# Side-chain substitutions at a nanobody interface with RelE

The target is the bacterial addiction module toxin RelE.

Target sequence: MHIITRKRLEDFAQAHPDARVSLQHWFTIVRKSDYTSFVELRRTFPSADQVGQFTVFNIGGNKFRLIAAIHYNRKKLYIRHILTHTEYDRGTWRT

Starting nanobody, numbered sequentially rather than by an antibody scheme: QVQLQESGGGLVQPGGSLRLSCAASGFTGSTYFDYWVRQAPEKGLEWVSTIAGKGGITYYADSVKGRFTVSRDNAKNTLYLQMNSLKPEDAAQYYCAKEEKPGKKSSKEYRGQGTQVTVSS

Backbone model:
């Protein structure tokens, strides 16, 4: 999948150094994969969830959430938010 | 109680090889992501390698690809890292980490205490 953009990963890892390893791990897996559906994606990421038109990934166990818009037909993934689980649970990212 | 114990570190010359092991206990089901990270002095943690899923799909950082091989023995609950062609820049404390297969809202990451790899000129 083409990931848009790597800069958001780097910026979050700079602000949250304990996320760096898990984001590197996530990026490498997603970049090397060509998922055709959410069902197929969940075979690699069993904790991934579909929330409206967004896909939510658990990063670093339950510490962080990565929220993406995924265009399976174009093999593109847009990073919309990377949040702590506390920020995610507040739900403000939905607006 | 989940426990991870790394072993197999030591002193090796450049170009040498080591095999790291990570013995796991206390997991009630299978883990889904099993991986190695490392930390050199005055550096942050660096992801090294992952083995994922039932099929055991492997992933490597660009800095170790072609030199390191990750594997696991599910019957022994043991994760391995075969390190070949070691370089001075590979010297670090190596940690294994495991993510449990998640429940609906929570998964937990476990990390061992590490094993030291030293590459001397």

All structures and binding outcomes described here come from computational prediction, and none has been measured.

## The CDR3 loop

The first trial introduces G103S into CDR3 of the nanobody, and predicted binding is essentially unchanged. Neither glycine nor serine keeps a consistent contact with RelE at this position, so the added hydroxyl group has no evident partner on the target. The starting sequence remains the best design so far.

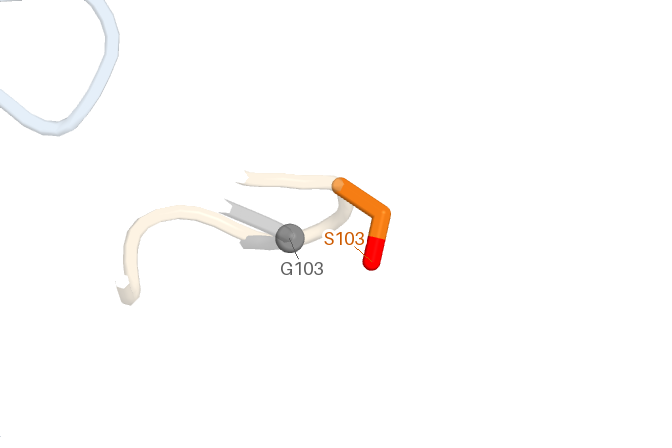
G103S is shown with no target residue near enough to draw; close-ups have the old side chain in gray, the new one in orange and any target residues in blue. Only one of the repeated predictions is pictured each time, with dashes for its possible hydrogen bonds; only those that persist from model to model count as bonds in the text.

Trial 2 replaces two lysines in the same loop, K101L/K105H, and predicted binding is improved. Neither lysine engages the target steadily, whereas L101 lies against RelE P46 and H105 against RelE D49. Leucine offers a nonpolar surface suited to a proline ring, while histidine is polar enough to sit beside an aspartate and less flexible than lysine. Either contact could account for the gain, and both substitutions are carried forward.

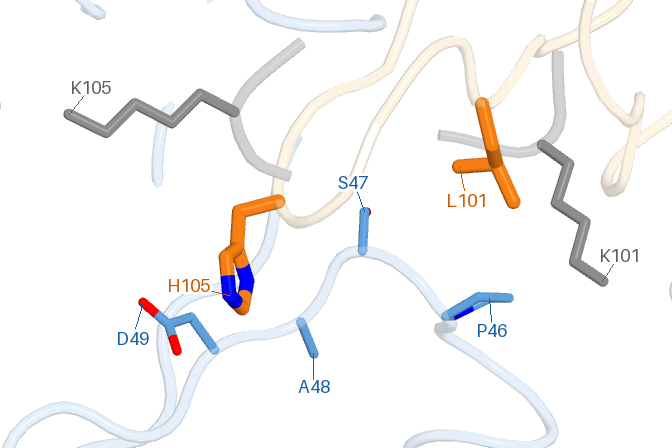
The K101L/K105H substitutions appear with RelE P46, S47, A48 and D49.

## CDR1 and the neighboring CDR2 surface

In trial 3, F33A/Y59A is predicted to be strongly deleterious. In the best design so far, F33 of CDR1 rests against RelE H25, I29 and F45, and Y59 of CDR2 also covers the target's I29. With alanines at both positions the nanobody can no longer be placed reliably on the target, so its contacts cannot be described. Removing two aromatic rings probably strips away much of the cover for this largely nonpolar patch, although the trial cannot apportion the loss. The pair is discarded.

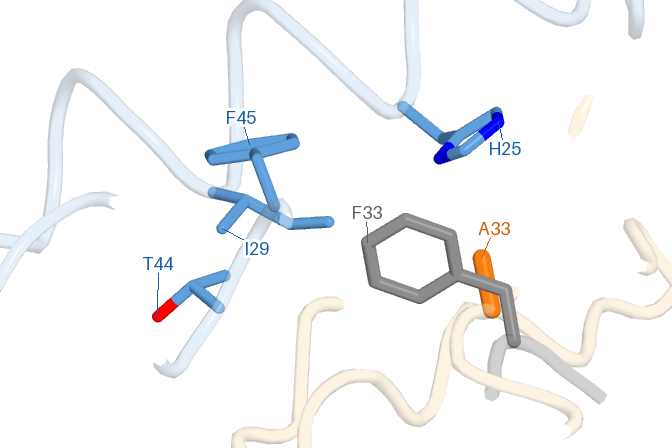
F33A is shown beside RelE H25, I29, T44 and F45.

Trial 4 tests F33L alone, and predicted binding is reduced. Where phenylalanine fits closely against RelE H25, I29 and F45, leucine only grazes the target's H25, T44 and F45. Hydrophobic character therefore seems insufficient, and the site appears to need the reach and flat face of the ring. F33 is retained.

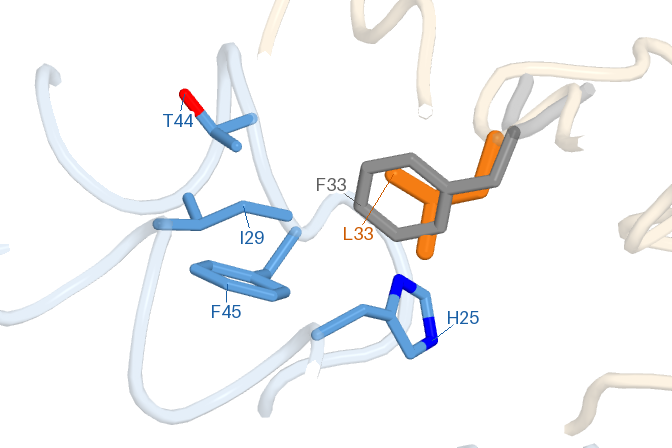
F33L is drawn with target residues H25, I29, T44 and F45.

For Y32I/P102V, in trial 5, the predicted effect is positive. Y32 of CDR1 hydrogen-bonds to the backbone of RelE R43 and contacts its T44 and P46; isoleucine keeps only the P46 contact. Position 102 in CDR3 has no persistent partner as either proline or valine, so the local contacts do not explain the gain.

Elsewhere, nanobody L101 reaches RelE S47, nanobody H105 gains a hydrogen bond to RelE D49, and nanobody E109 forms a salt bridge with RelE K63. A hydrogen bond from nanobody S107 to the backbone of RelE G61 is lost. These shifts suggest that CDR3 settles differently, perhaps because proline no longer constrains it, but either substitution could be responsible. Both enter the best design so far.

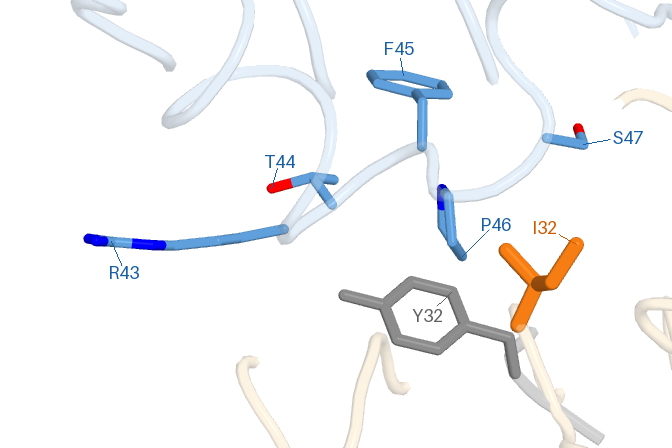
Y32I appears alongside the RelE segment from R43 to S47.

Trial 6 makes the single CDR1 substitution Y35L, which is predicted to be beneficial. Tyrosine makes only glancing contact with RelE V21 and S22, while leucine sits against RelE H25, a helical residue also met by nanobody F33, W47 and T50. The shorter, branched side chain probably fits this space better than a long ring tipped with a hydroxyl group. The same replacement of an aromatic ring by leucine thus has opposite predicted effects at nanobody positions 33 and 35. L35 is carried forward.

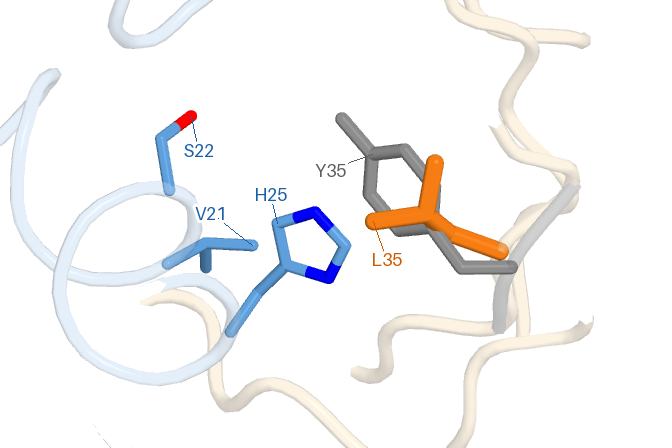
Y35L is shown with RelE V21, S22 and H25.

## CDR2 and CDR3 along the target's loops

In trial 7, K54I/K108Y leaves predicted binding about unchanged. Position 54 in CDR2 brushes RelE R43 as either lysine or isoleucine. In CDR3, K108 lies at the edge of contact with RelE G61, and tyrosine adds only an equally faint approach to RelE N62. More hydrophobic side chains presumably offer little where they find no close fit, and neither is kept.

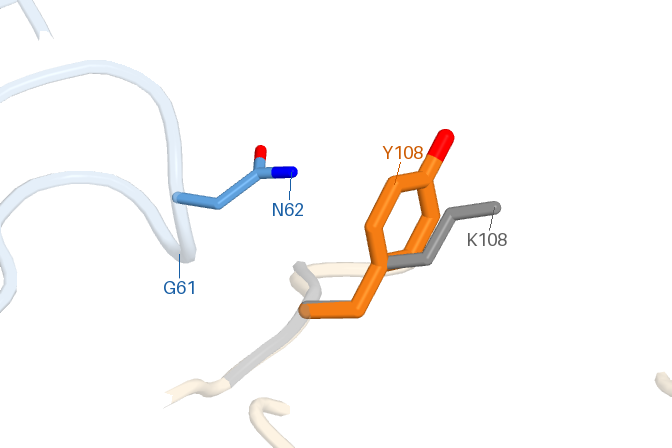
K108Y is drawn near target residues G61 and N62.

The pair in trial 8, K54Q/L101Y, is predicted to be neutral. Glutamine at nanobody position 54 stays as marginal to RelE R43 as lysine. Y101 covers the same target residues as L101, namely P46 and S47, which suggests that this surface accepts either an aliphatic or an aromatic partner. A hydrogen bond appears between nanobody S107 and RelE N58 without a net benefit, and the best design so far stands.

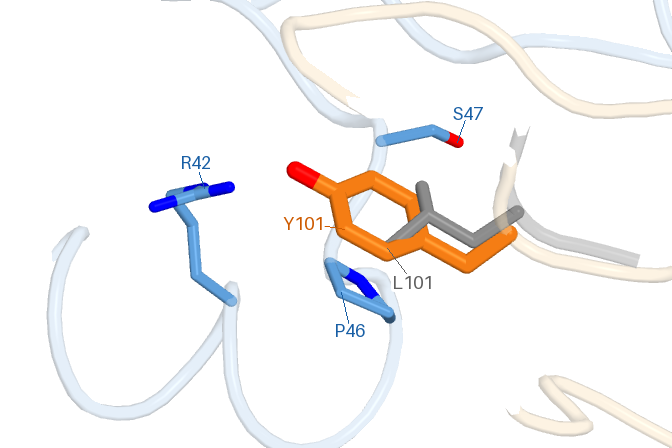
L101Y appears with RelE R42, P46 and S47.

Trial 9 alters CDR2 with T50S/A52H, and predicted binding improves. Serine preserves both the hydrogen bond and the close contact that threonine makes with RelE H25. A52 has no regular contact with the target, but H52 hydrogen-bonds to the backbone of RelE R43 and T44 and leans against the latter, while nanobody F33 gives up a contact with that threonine.

Backbone groups near the end of a helix often lack internal hydrogen-bond partners, and histidine has the length and polarity to reach them. This makes A52H the likelier source of the gain, although the trial does not isolate it. Both substitutions are adopted.

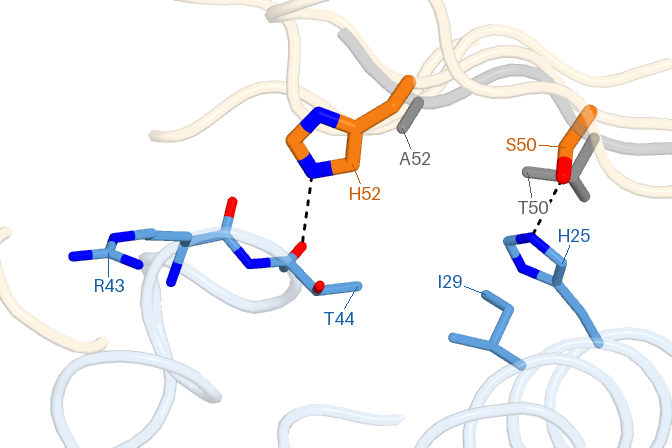
T50S/A52H is shown with RelE H25, I29, R43 and T44.

With K104R/S107T in trial 10, predicted binding is effectively unchanged. Arginine at CDR3 position 104, like lysine, only skims RelE R42, P46 and S47. Nanobody S107 forms a backbone-to-backbone hydrogen bond with RelE N62; threonine still bonds to that residue through its backbone, and adds contacts with RelE N58 and G61, including a hydrogen bond to the glycine backbone. Nanobody H105 and E109 also gain hydrogen bonds, to the RelE S47 backbone and to RelE S22 respectively. The contacts do not explain why this richer network brings no gain, and the pair is set aside.

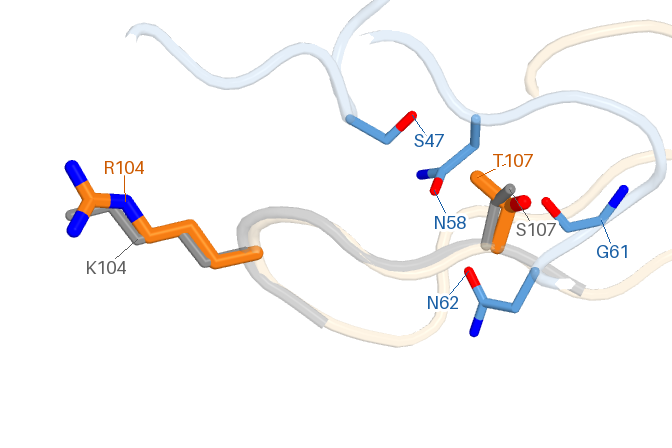
K104R/S107T is drawn with target residues S47, N58, G61 and N62.

Trial 11 combines G103S/S106T and is also predicted to be neutral. Nanobody position 103 again has no lasting contact. S106 lies at the fringe of RelE S47 and N58, and threonine merely extends this loose association to RelE N62. An extra methyl group apparently buries too little surface to matter, and neither substitution is retained.

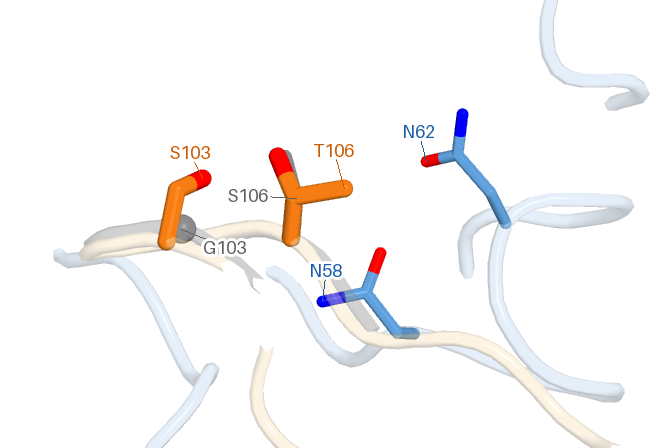
G103S/S106T appears with RelE N58 and N62.

## Contacts with the target's helices and strands

Trial 12 pairs substitutions in CDR1 and CDR3, F33L/S106Y, and predicted binding is greatly reduced. Leucine maintains contact with RelE H25 but loses the target's I29 and F45. Y106 makes only tenuous contact with RelE S47, N58, N62 and R65. Nanobody H52 now meets RelE I29 and nanobody S107 hydrogen-bonds to the RelE G61 backbone, but these additions do not compensate. Given trial 4, loss of the phenylalanine ring is a plausible cause, and the variant is rejected.

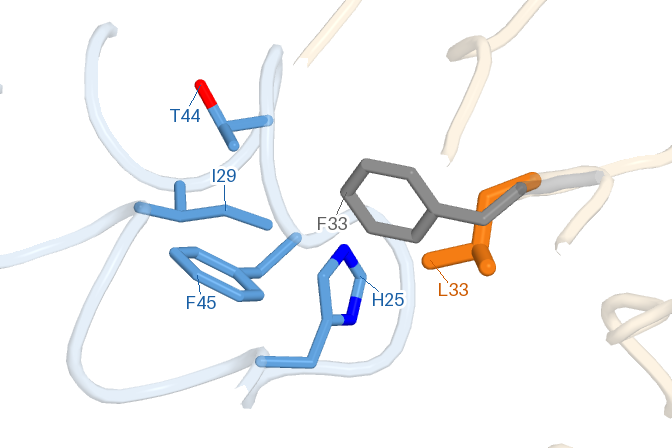
F33L is shown among RelE H25, I29, T44 and F45.

When trial 13 introduces S106Y alone, predicted binding is about unchanged. Serine's light contacts with RelE S47 and N58 again broaden to include the target's N62 and R65, and the bond from nanobody S107 to the RelE G61 backbone reappears. Since tyrosine is tolerated by itself, the loss in trial 12 points mainly to F33L, though an interaction between the two substitutions remains possible. The best design so far keeps S106.

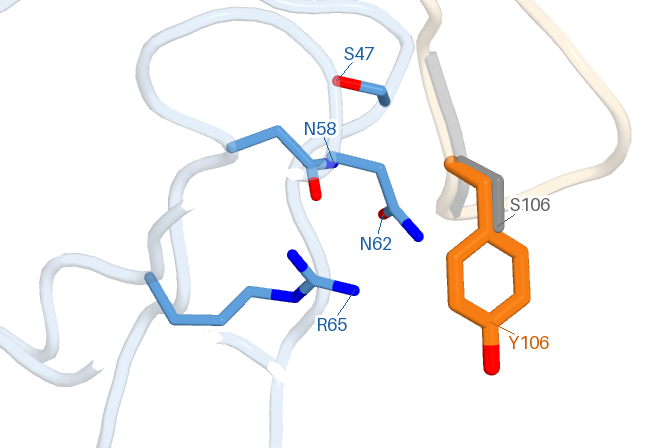
S106Y is drawn with RelE S47, N58, N62 and R65.

In trial 14, Y59T/H105W has a strongly negative predicted effect. Before substitution, nanobody Y59 covers RelE I29. Nanobody H105 rests against RelE D49 and hydrogen-bonds both to it and to the RelE A48 backbone, while its own backbone bonds to RelE N58. The variant yields no dependable binding arrangement from which to read new contacts. Tryptophan may be too bulky for the histidine's polar site, and threonine may be too short to replace tyrosine. Both trials that replace Y59 fare badly, but each also changes another contact residue, leaving its own contribution unresolved. Y59 and H105 stay.

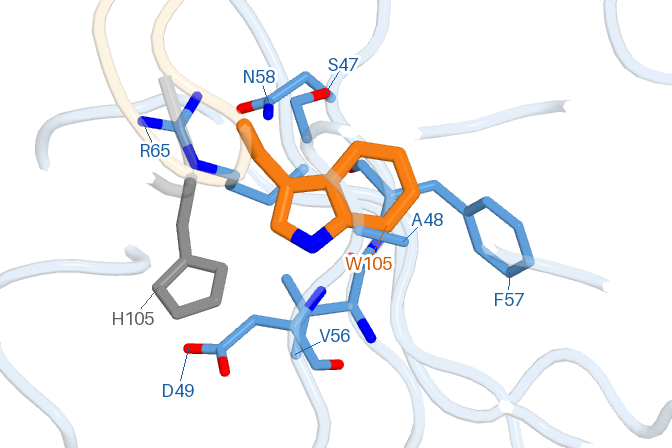
H105W is overlaid on the earlier design's pose, with RelE S47, A48, D49, V56, F57, N58 and R65.

Trial 15 changes CDR3 by E100V/S107T, with a neutral predicted effect. Neither glutamate nor valine at nanobody position 100 holds a contact with the target. T107 exchanges serine's backbone bond to RelE N62 for contact with RelE N58 and a hydrogen bond to the RelE G61 backbone. Nanobody H105 gains a bond to the RelE S47 backbone, while in the framework V37 loses contact with RelE V21 and W47 loses its backbone bond to RelE Q24. These gains and losses may offset one another, and the pair is not adopted.

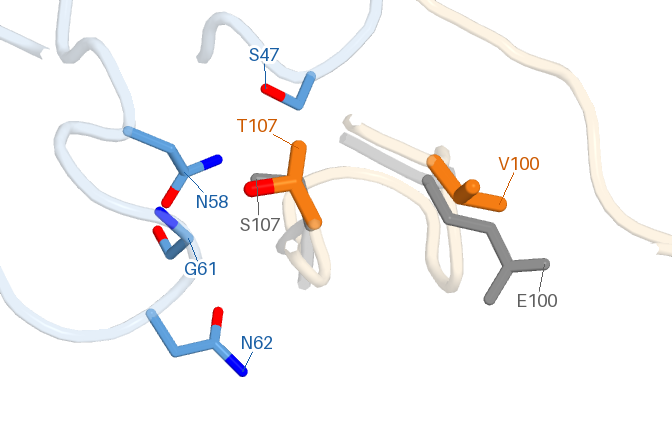
E100V/S107T appears with target residues S47, N58, G61 and N62.

Trial 16 combines a CDR2 reversion with a CDR3 substitution, S50T/E109I, and predicted binding is essentially unchanged. Threonine, like serine, contacts and hydrogen-bonds to RelE H25, and nanobody F33 regains its contact with RelE T44. Isoleucine at position 109 lies against RelE G61, whereas glutamate lies against RelE G60. The apparent equivalence of serine and threonine supports A52H as the main contributor in trial 9, provided that E109I is not masking a difference. Neither substitution is kept.

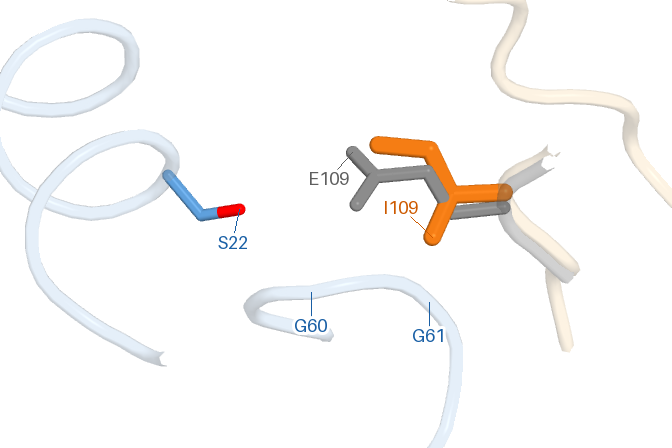
E109I is shown with RelE S22, G60 and G61.

## The interface as a whole

The best design overall is the one obtained in trial 9. It carries Y32I/Y35L/T50S/A52H/K101L/P102V/K105H, its interface is modelled with confidence, and its predicted binding is greatly improved over that of the starting nanobody.

Final sequence: QVQLQESGGGLVQPGGSLRLSCAASGFTGSTIFDLWVRQAPEKGLEWVSSIHGKGGITYYADSVKGRFTVSRDNAKNTLYLQMNSLKPEDAAQYYCAKEELVGKHSSKEYRGQGTQVTVSS

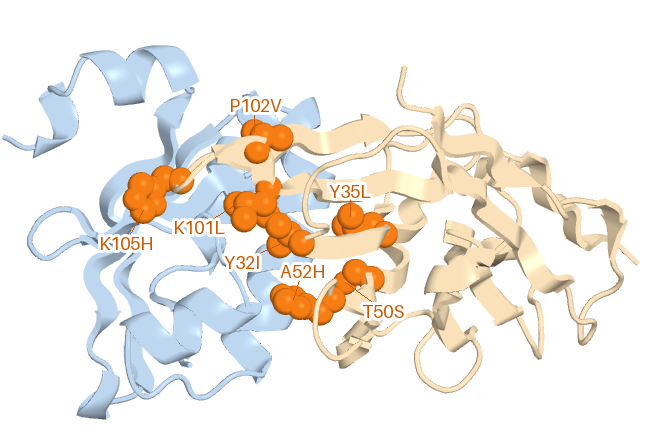
The final complex is shown with RelE in pale blue, the nanobody in pale orange and the side chains that differ from the start as orange spheres.

The predictions favor a binder that covers the RelE helix bearing V21, H25 and I29 with well-fitted, largely nonpolar side chains. On the nanobody this means phenylalanine at 33, leucine rather than tyrosine at 35, and a small hydroxyl-bearing residue at 50, where serine and threonine both serve. Framework residues V37, L45 and W47 and the CDR2 residue Y59 complete this surface, although none is tested alone. At its edge, nanobody D62 forms a salt bridge with RelE R31, while nanobody K65 remains near the like charge of RelE K32.

Along RelE R43 to D49, the favored design places nonpolar side chains at nanobody positions 32 and 101 against the target's P46. Its histidines at 52 and 105 supply hydrogen bonds to the target backbone and, from 105, to RelE D49. These preferences are inferred from paired substitutions and are less certain than those at nanobody positions 33 and 35.

The substitutions tried at nanobody positions 54, 100, 103, 104 and 106 to 109 bring no clear predicted benefit, even when they add contacts. The changes to avoid are a smaller side chain in place of F33 and the joint replacement of Y59 and H105 with threonine and tryptophan. Overall, the predictions favor preserving the aromatic cover over the target's H25, I29 and F45, with polar side chains placed where they can reach the neighboring backbone.